Our target is the head closure knob, with this sequence: MLPQASLVRRAVRRLWDYRFEAYTFQKVTHPDTHITETKLAVIEGGPWPCRISRKNAVPATGGNVSPSTVQQEIKLLCGEELDIPAGASIRVWKDGEEKTLRFKAAGVPFKYDNHQEIELIQEEDHP

We start from this minibinder: QFEDNYDYARELARALLALALESGDKPFFFRYPSEDYRAYFYVHDGSITITFDDGRSFRIERQ

In silico complex, binder last:
């Protein structure tokens, strides 16, 4: 059992070619002004290897797809040892690429022996 | 960067087979847990078979 578990863990992690960081919001109320400042702070220990898993609800080829009806289930695959709180802001990139994908971590992660799955929600842009 | 569940499972199977061949590990059976799919991996005799809960099956052999 242990040799297979180690081999499985190594195989799973070979496929994690993205990196991510996680951030949490903190509120700080200044005692002099009574103004509350919201502060996004990185969770220490990153960036971590990961993979993004996407599942589209796309109809059969042939054109019934509408942008308004496409649903995506998006999950972050990463090490099971990480404690990523619900509501954390997640930023994901591939080494050598400039684009950063932005999400929020949703709900309680599904943790397994060799990885975890964290549901992601596309981060909404608020001016 | 986007992929379906079968593509990921096949990539995992190739990595599992490569590592098993390198290490000389004995045959083993592994169920990959996921909320999106469940796949069963069986590694033996230089090959790996993937079976999904929907009945689809793939086999990858040593080259």
């Amino acid at each position: 059992m242990l040799p297979q578990a180690s081999l499985v863990r190594r195989a799973v992690r070979r496929l994690w070619d993205y990196r991510f960081e996680a951030y949490t919001f903190q509120k700080v109320t200044h005692p002099d002004t009574h103004i509350t400042e919201t502060k996004l702070a990185v969770i220490e220990g990153g960036p971590w290897p990961c993979r993004i898993s996407r599942k589209n609800a796309v109809p059969a080829t042939g054109g019934n797809v509408s942008p308004s009806t496409v649903q995506q289930e998006i999950k972050l695959l990463c090490g099971e040892e990480l404690d990523i709180p619900a509501g954390a802001s997640i930023r994901v990139w591939k080494d050598g690429e400039e684009k950063t994908l932005r999400f929020k971590a949703a709900g309680v992660p599904f943790k397994y022996d060799n990885h975890q799955e964290i549901e992601l929600i596309q981060e909404e842009d608020h001016p | 960067q986007f992929e379906d569940n079968y593509d990921y499972a096949r990539e995992l199977a190739r990595a599992l087979l490569a590592l098993a061949l390198e290490s000389g590990d004995k045959p083993f059976f592994f169920r990959y847990p996921s909320e999106d799919y469940r796949a069963y991996f069986y590694v033996h005799d230089g090959s790996i078979t993937i079976t999904f809960d929907d009945g689809r099956s793939f086999r990858i052999e040593r080259q």

Every structure and outcome here is a computed prediction, and none comes from an experiment.

Our first mutant combines E3R, E11G, E22F and F30W. Binder Glu3 and Glu11 form salt bridges with target Arg51, Glu22 grazes target Arg14, and Phe30 rests against target Val8. The combination is likely a large setback. No reliable pose emerges, so we can only suspect that losing both acidic partners of Arg51 contributes.

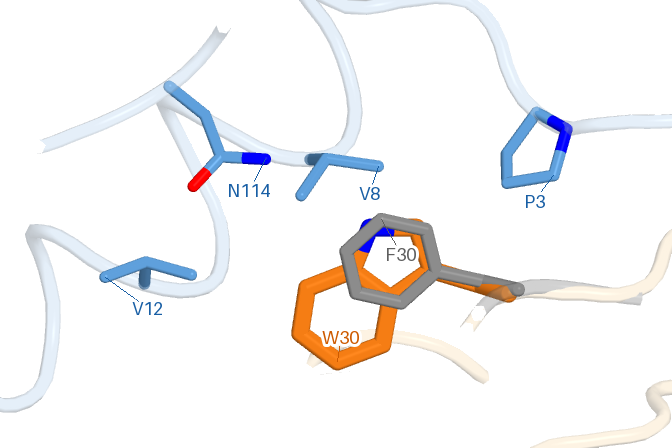
F30W near target Val8 and Val12, with the old side chain gray, the new one orange and target residues blue. Here and below, any dashes link polar atoms that lie close in one sampled model; the text goes by what most predictions agree on, which may be fewer bonds.

Next come E3L and F28W, changing that same glutamate and a phenylalanine that lies against target Gln4 and Leu7. Predicted affinity stands below that of the baseline, still our starting design. Again the pose is too uncertain for contacts to explain why.

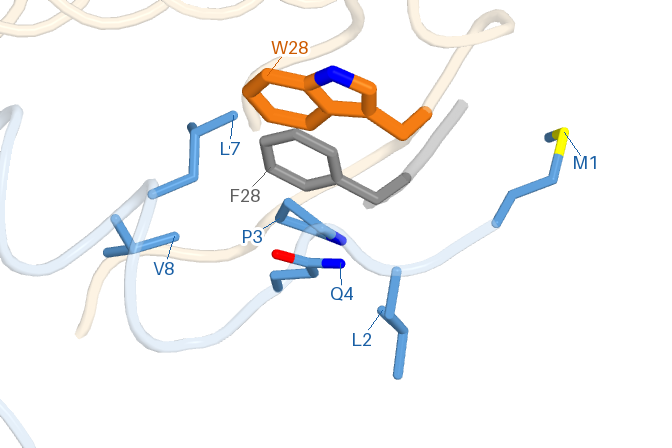
F28W beside target Pro3, Gln4, Leu7 and Val8.

Now take P33E, in the binder's first strand, where proline touches target Tyr112. Once it is made, we expect a tighter grip, and this becomes the baseline. Glu33 keeps that contact and adds a backbone hydrogen bond to target His115, while binder Glu35 gains a salt bridge to target Lys75. Proline lacks a backbone NH, so replacing it plausibly helps the strands pair.

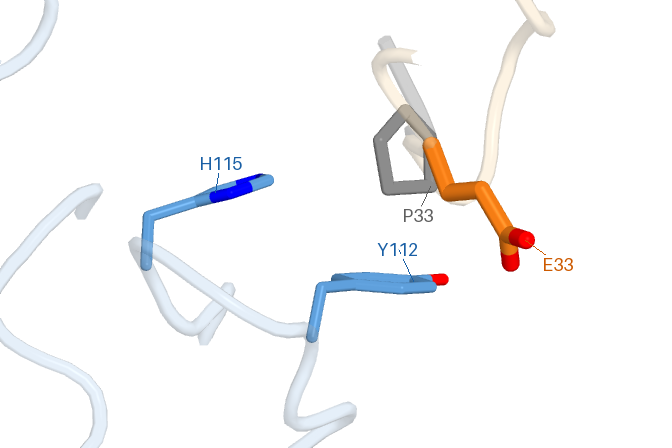
P33E with target Tyr112 and His115.

A15Q changes a helix alanine that sits against target Ala11. It is likely a setback. Glutamine reaches target Leu15 and hydrogen-bonds to target Arg14, but binder Glu11 loses its salt bridge. A longer side chain may unsettle the closely fitted helices.

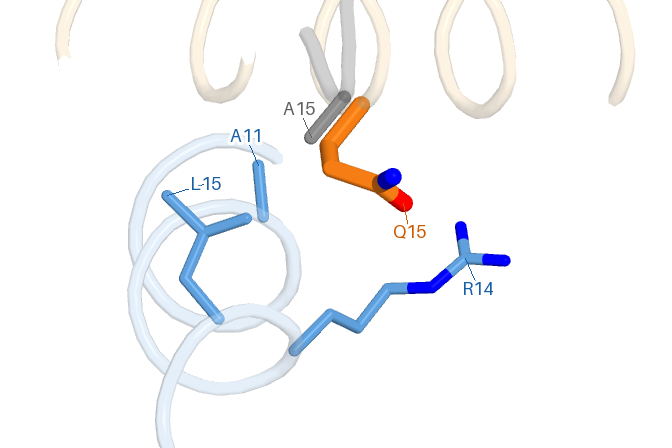
A15Q facing target Ala11, Arg14 and Leu15.

K26T changes a binder loop residue with no lasting target contact. Predicted affinity stands level with the baseline, which we keep. Threonine finds no partner either. Binder Ser34 loses its hydrogen bond to target Glu117, suggesting that this bond matters little.

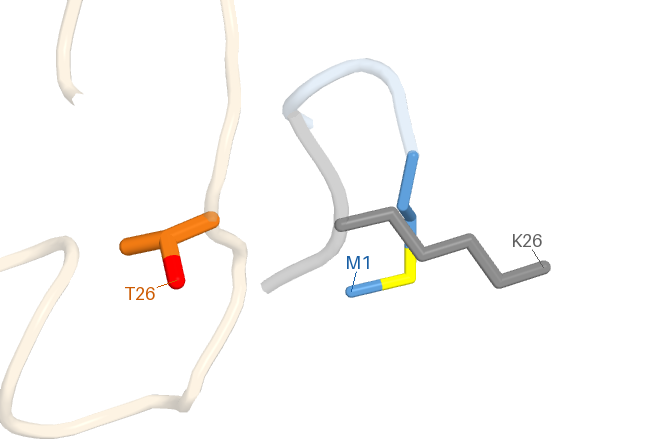
K26T near target Met1.

Consider F29S, F30I, E35F and D36N together. Binder Phe29 has no steady contact, Phe30 meets target Val8, and both acids pair with target Lys75, Asp36 also with target Lys55. With these mutations, the modelled grip is far looser. Ile30 still reaches Val8, Phe35 lies against target Lys75 and Phe110, and Asn36 hydrogen-bonds to Lys55. The loop's salt bridges are gone, however, which may account for part of the loss.

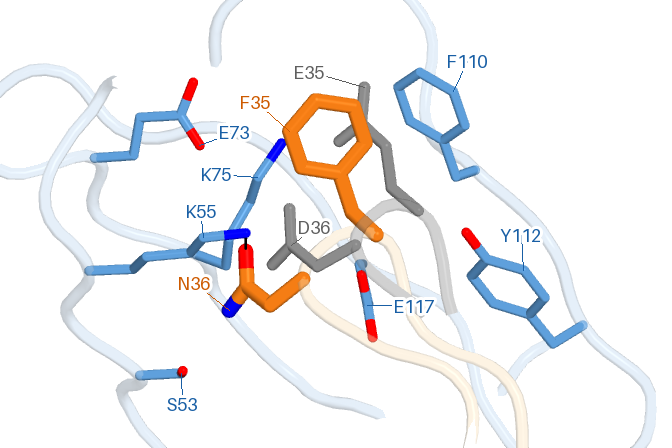
E35F and D36N among target Lys55, Lys75, Phe110 and Glu117.

What about F2M with L19F? Binder Phe2 touches target Asn56, and Leu19 nestles among target Leu7, Arg10, Ala11 and Arg14. The pair is likely a wash, so the baseline stays. Met2 makes no steady contact, while Phe19 keeps leucine's partners, suggesting room there for a larger hydrophobic group.

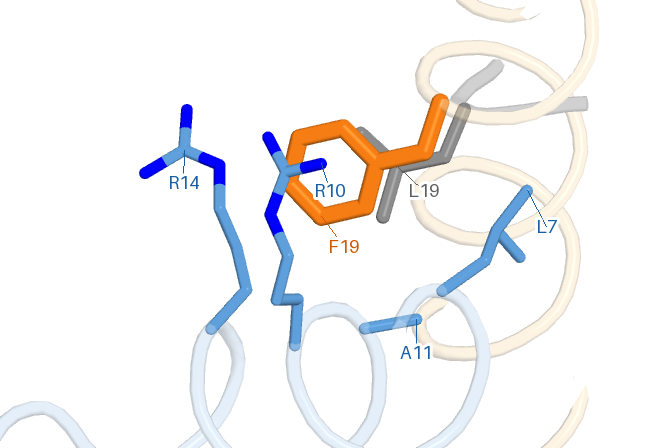
L19F among target Leu7, Arg10, Ala11 and Arg14.

A15E and E35G change the alanine facing target Ala11 and the glutamate beside target Lys75 and Phe110. Computed affinity falls below the baseline's. Glu15 gains a salt bridge to target Arg14, while Gly35 keeps only backbone hydrogen bonds. Crowding between the helices or the missing loop side chain could outweigh the new bridge.

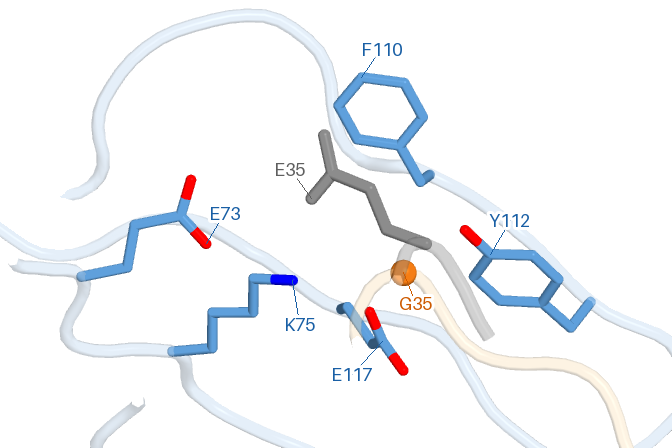
E35G with target Lys75, Phe110, Tyr112 and Glu117.

Now we combine L16A, P27E, F28M and D36L. Binder Leu16 covers target Val8 and Ala11, Pro27 has no steady partner, Phe28 covers target Pro3, Gln4 and Leu7, and Asp36 bridges to target Lys55 and Lys75. Once these are made, we expect a much weaker hold. Ala16 and Glu27 only skim the target, Met28 loses Pro3, and Leu36 cannot form salt bridges. Thinner packing and lost charge pairing may both contribute.

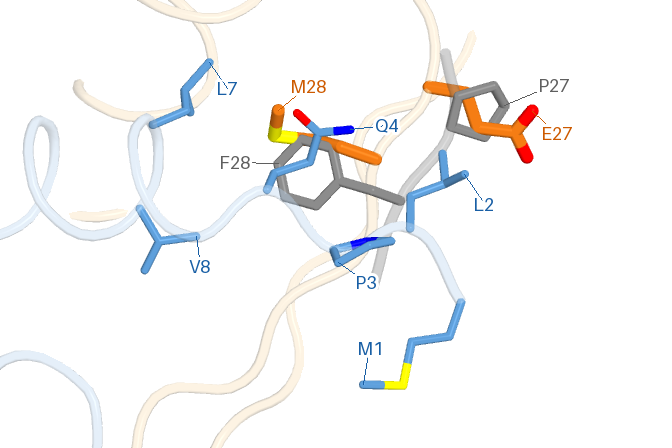
F28M and P27E near target Leu2, Pro3, Gln4 and Leu7.

Y32H replaces a strand tyrosine that both leans on and hydrogen-bonds to target His115. It is likely a step back. The new histidine hardly reaches His115, presumably because it is too short to stand in for tyrosine's ring and hydroxyl.

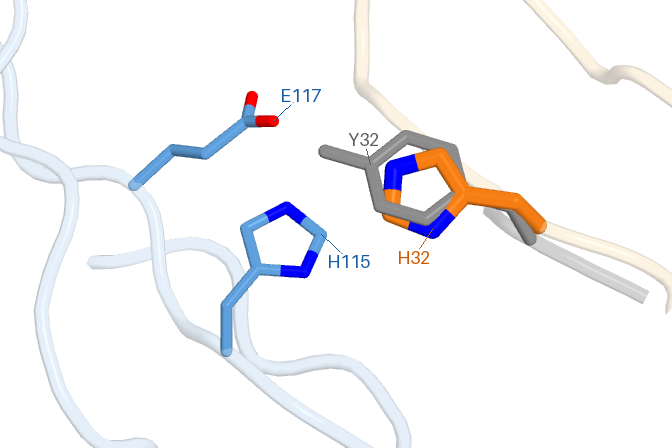
Y32H beside target His115 and Glu117.

Next we pair A15E with E33P. Binder Ala15 faces target Ala11, and Glu33 makes the backbone bond to target His115. Predicted affinity stands far below the baseline's. Glu15 again bridges to target Arg14, but the His115 bond disappears, as does binder Glu35's salt bridge. That fits our earlier reading of proline, and bulk at position 15 may add to the cost.

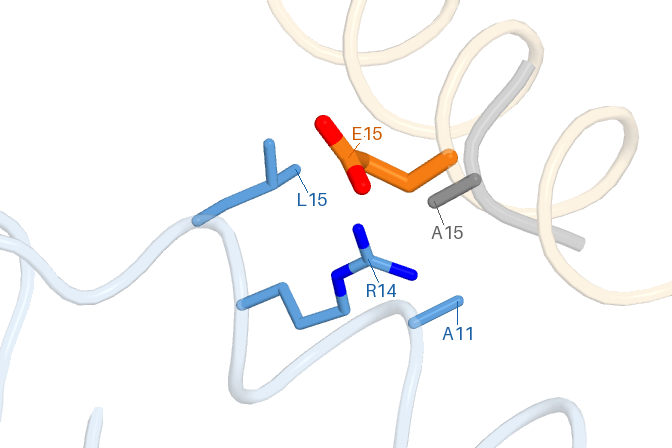
A15E facing target Ala11, Arg14 and Leu15.

F28A removes the ring that lies over target Pro3, Gln4 and Leu7. With this mutation, the binder is predicted to grip far more loosely. Ala28 makes no lasting contact, and binder Leu19 loses Leu7 too. The ring appears to anchor this end of the interface.

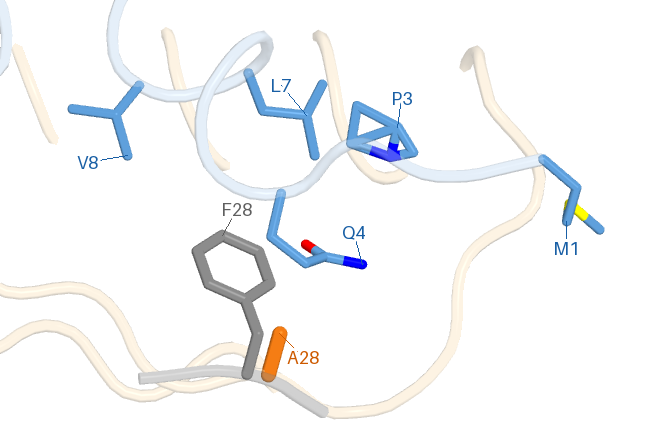
F28A with target Pro3, Gln4, Leu7 and Val8.

F28Q puts a polar side chain in place of that same ring. It is likely a setback. Glutamine only brushes target Gln4 and Leu7, suggesting that a flexible amide is a poor substitute for a broad nonpolar face.

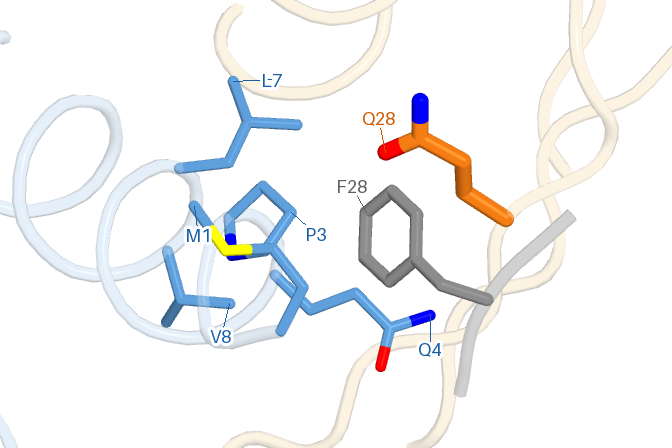
F28Q near target Pro3, Gln4 and Leu7.

Turn to E33I and S34W, at strand positions that hydrogen-bond to target His115 and Glu117, respectively. Modelled affinity lies far below the baseline's. Ile33 still touches target Tyr112, but both bonds vanish, and binder Glu35 loses target Lys75 and Phe110. The bulky pair may displace the strand and its adjoining loop.

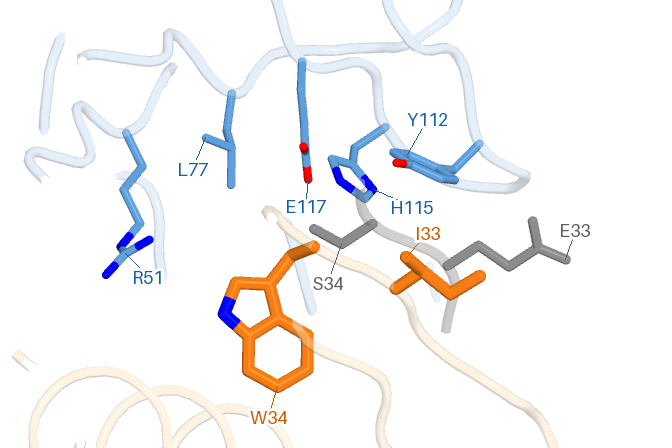
E33I and S34W beside target Tyr112, His115 and Glu117.

F28Y adds a hydroxyl to the ring covering target Pro3, Gln4 and Leu7. Once it is made, we expect a far looser grip. Tyrosine keeps only the Gln4 contact. Perhaps this snug, largely nonpolar site cannot take the hydroxyl without shifting the ring.

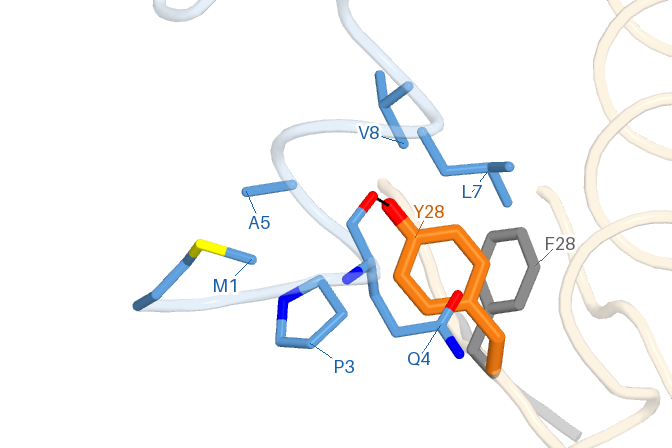
F28Y among target Pro3, Gln4, Ala5, Leu7 and Val8.

Now take S23E with E35Q. Binder Ser23 grazes target Leu7, while Glu35 pairs with target Lys75 but also sits near the negative charge of target Glu117. The pair is likely an improvement, and becomes our baseline. Glu23 forms a salt bridge with target Arg10. Gln35 gives up its bridge, keeps its backbone bonds and adds a hydrogen bond to Glu117. The new charge pair, the relief of repulsion, or both could be responsible.

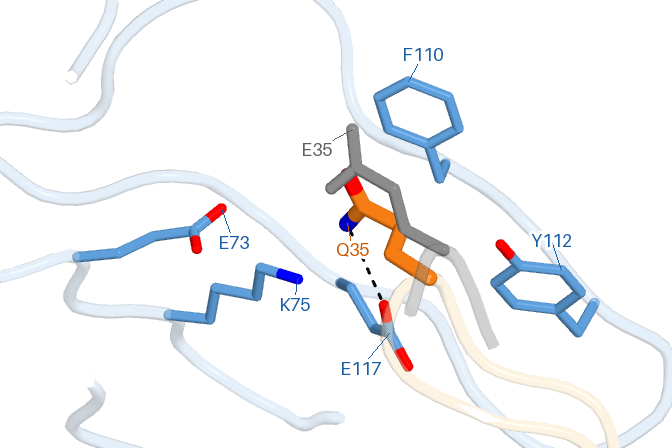
E35Q with target Lys75, Phe110, Tyr112 and Glu117.

The next mutant carries A13G, A18E, D25L and Y37F. Binder Ala18 just brushes target Arg14, and the others have no steady contact in the baseline. Predicted affinity stands above the baseline's, so all four carry forward. Glu18 bridges to Arg14, and Leu25 settles against target Pro3, Gln4 and Leu7, while Gly13 and Phe37 stay out of the interface. Added charge pairing and hydrophobic coverage are plausible reasons, though no mutation is isolated.

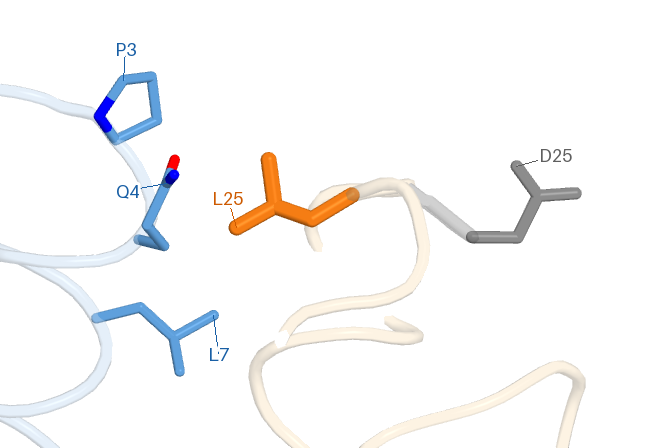
D25L near target Pro3, Gln4 and Leu7, with the old binder laid onto the new pose.

E11Y and L16K both change the binder's helix. Glu11 touches target Leu15 and pairs with target Arg51, and Leu16 covers target Val8 and Ala11. With both made, the computed grip is much looser. Tyr11 keeps Leu15 but loses the salt bridge, and Lys16 lies against target Leu7 and Val8, where a charge is probably costly to bury.

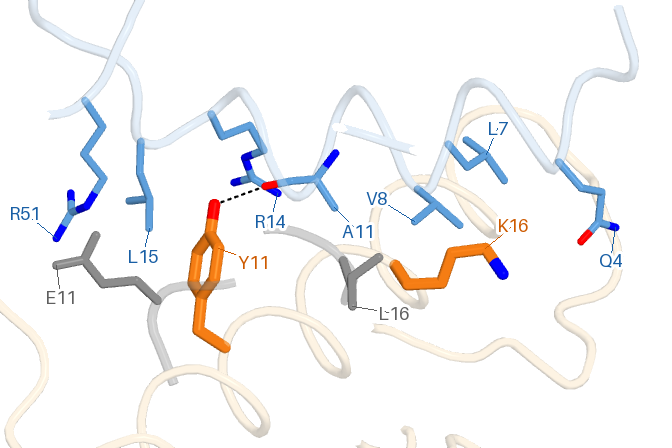
L16K and E11Y with target Leu7, Val8, Leu15 and Arg51.

Now E11Y comes with A15G, changing that same glutamate and the alanine against target Ala11 and Arg14. This is likely a setback. Both new residues make only glancing contact, and the bridge to target Arg51 is lost. Glycine may also loosen the helix, but we cannot separate these effects.

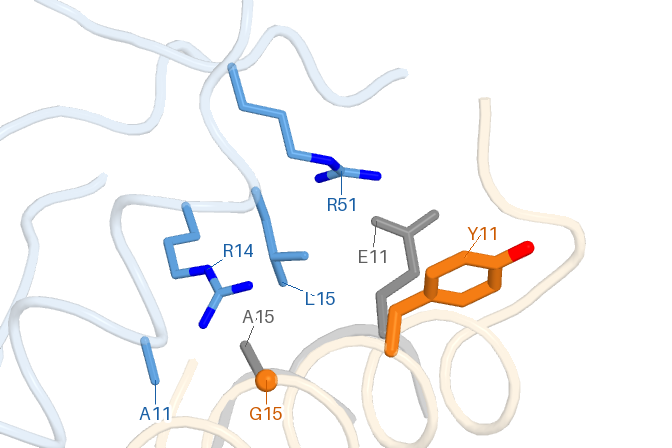
A15G and E11Y facing target Ala11, Arg14, Leu15 and Arg51.

Our best design therefore carries A13G, A18E, S23E, D25L, P33E, E35Q and Y37F, and is predicted to bind far better than the start, with a confidently modelled interface. Here is its sequence: QFEDNYDYARELGRALLELALEEGLKPFFFRYESQDFRAYFYVHDGSITITFDDGRSFRIERQ

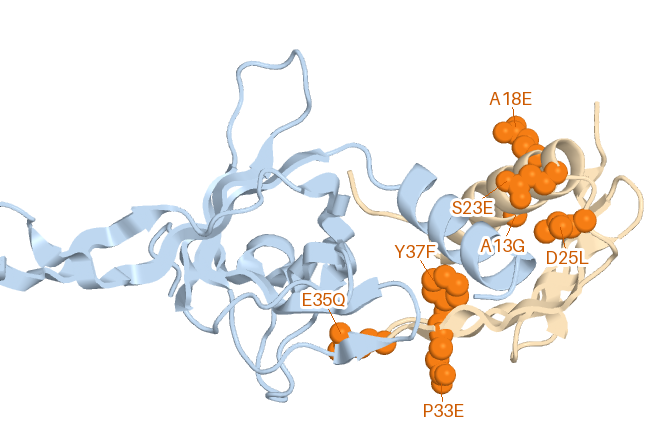
The final complex, with the target pale blue, the binder pale orange and side chains that differ from the start as orange spheres.

So what does this target want? Along the target's helix, the predictions favor hydrophobic coverage from binder Tyr8, Leu12, Ala15, Leu16, Leu19, Leu25, Phe28 and Phe30. Single mutations make the clearest case for phenylalanine at 28 and a small alanine at 15. Around that patch, the favored design sets binder Glu11, Glu18 and Glu23 against target Arg51, Arg14 and Arg10, respectively.

Along the target's strands, the predictions favor binder Tyr32 reaching target His115, and glutamate over proline at 33, although that residue's backbone bond is not evident in the final model. More tentatively, they favor a neutral amide at 35 beside target Glu117 and an acid at 36 near target Lys75.

They argue against shrinking the hydrophobic core or making it polar, crowding positions 33 and 34, and stripping the loop of both acids. And as position 15 suggests, a new hydrogen bond or salt bridge is no guarantee of a better fit.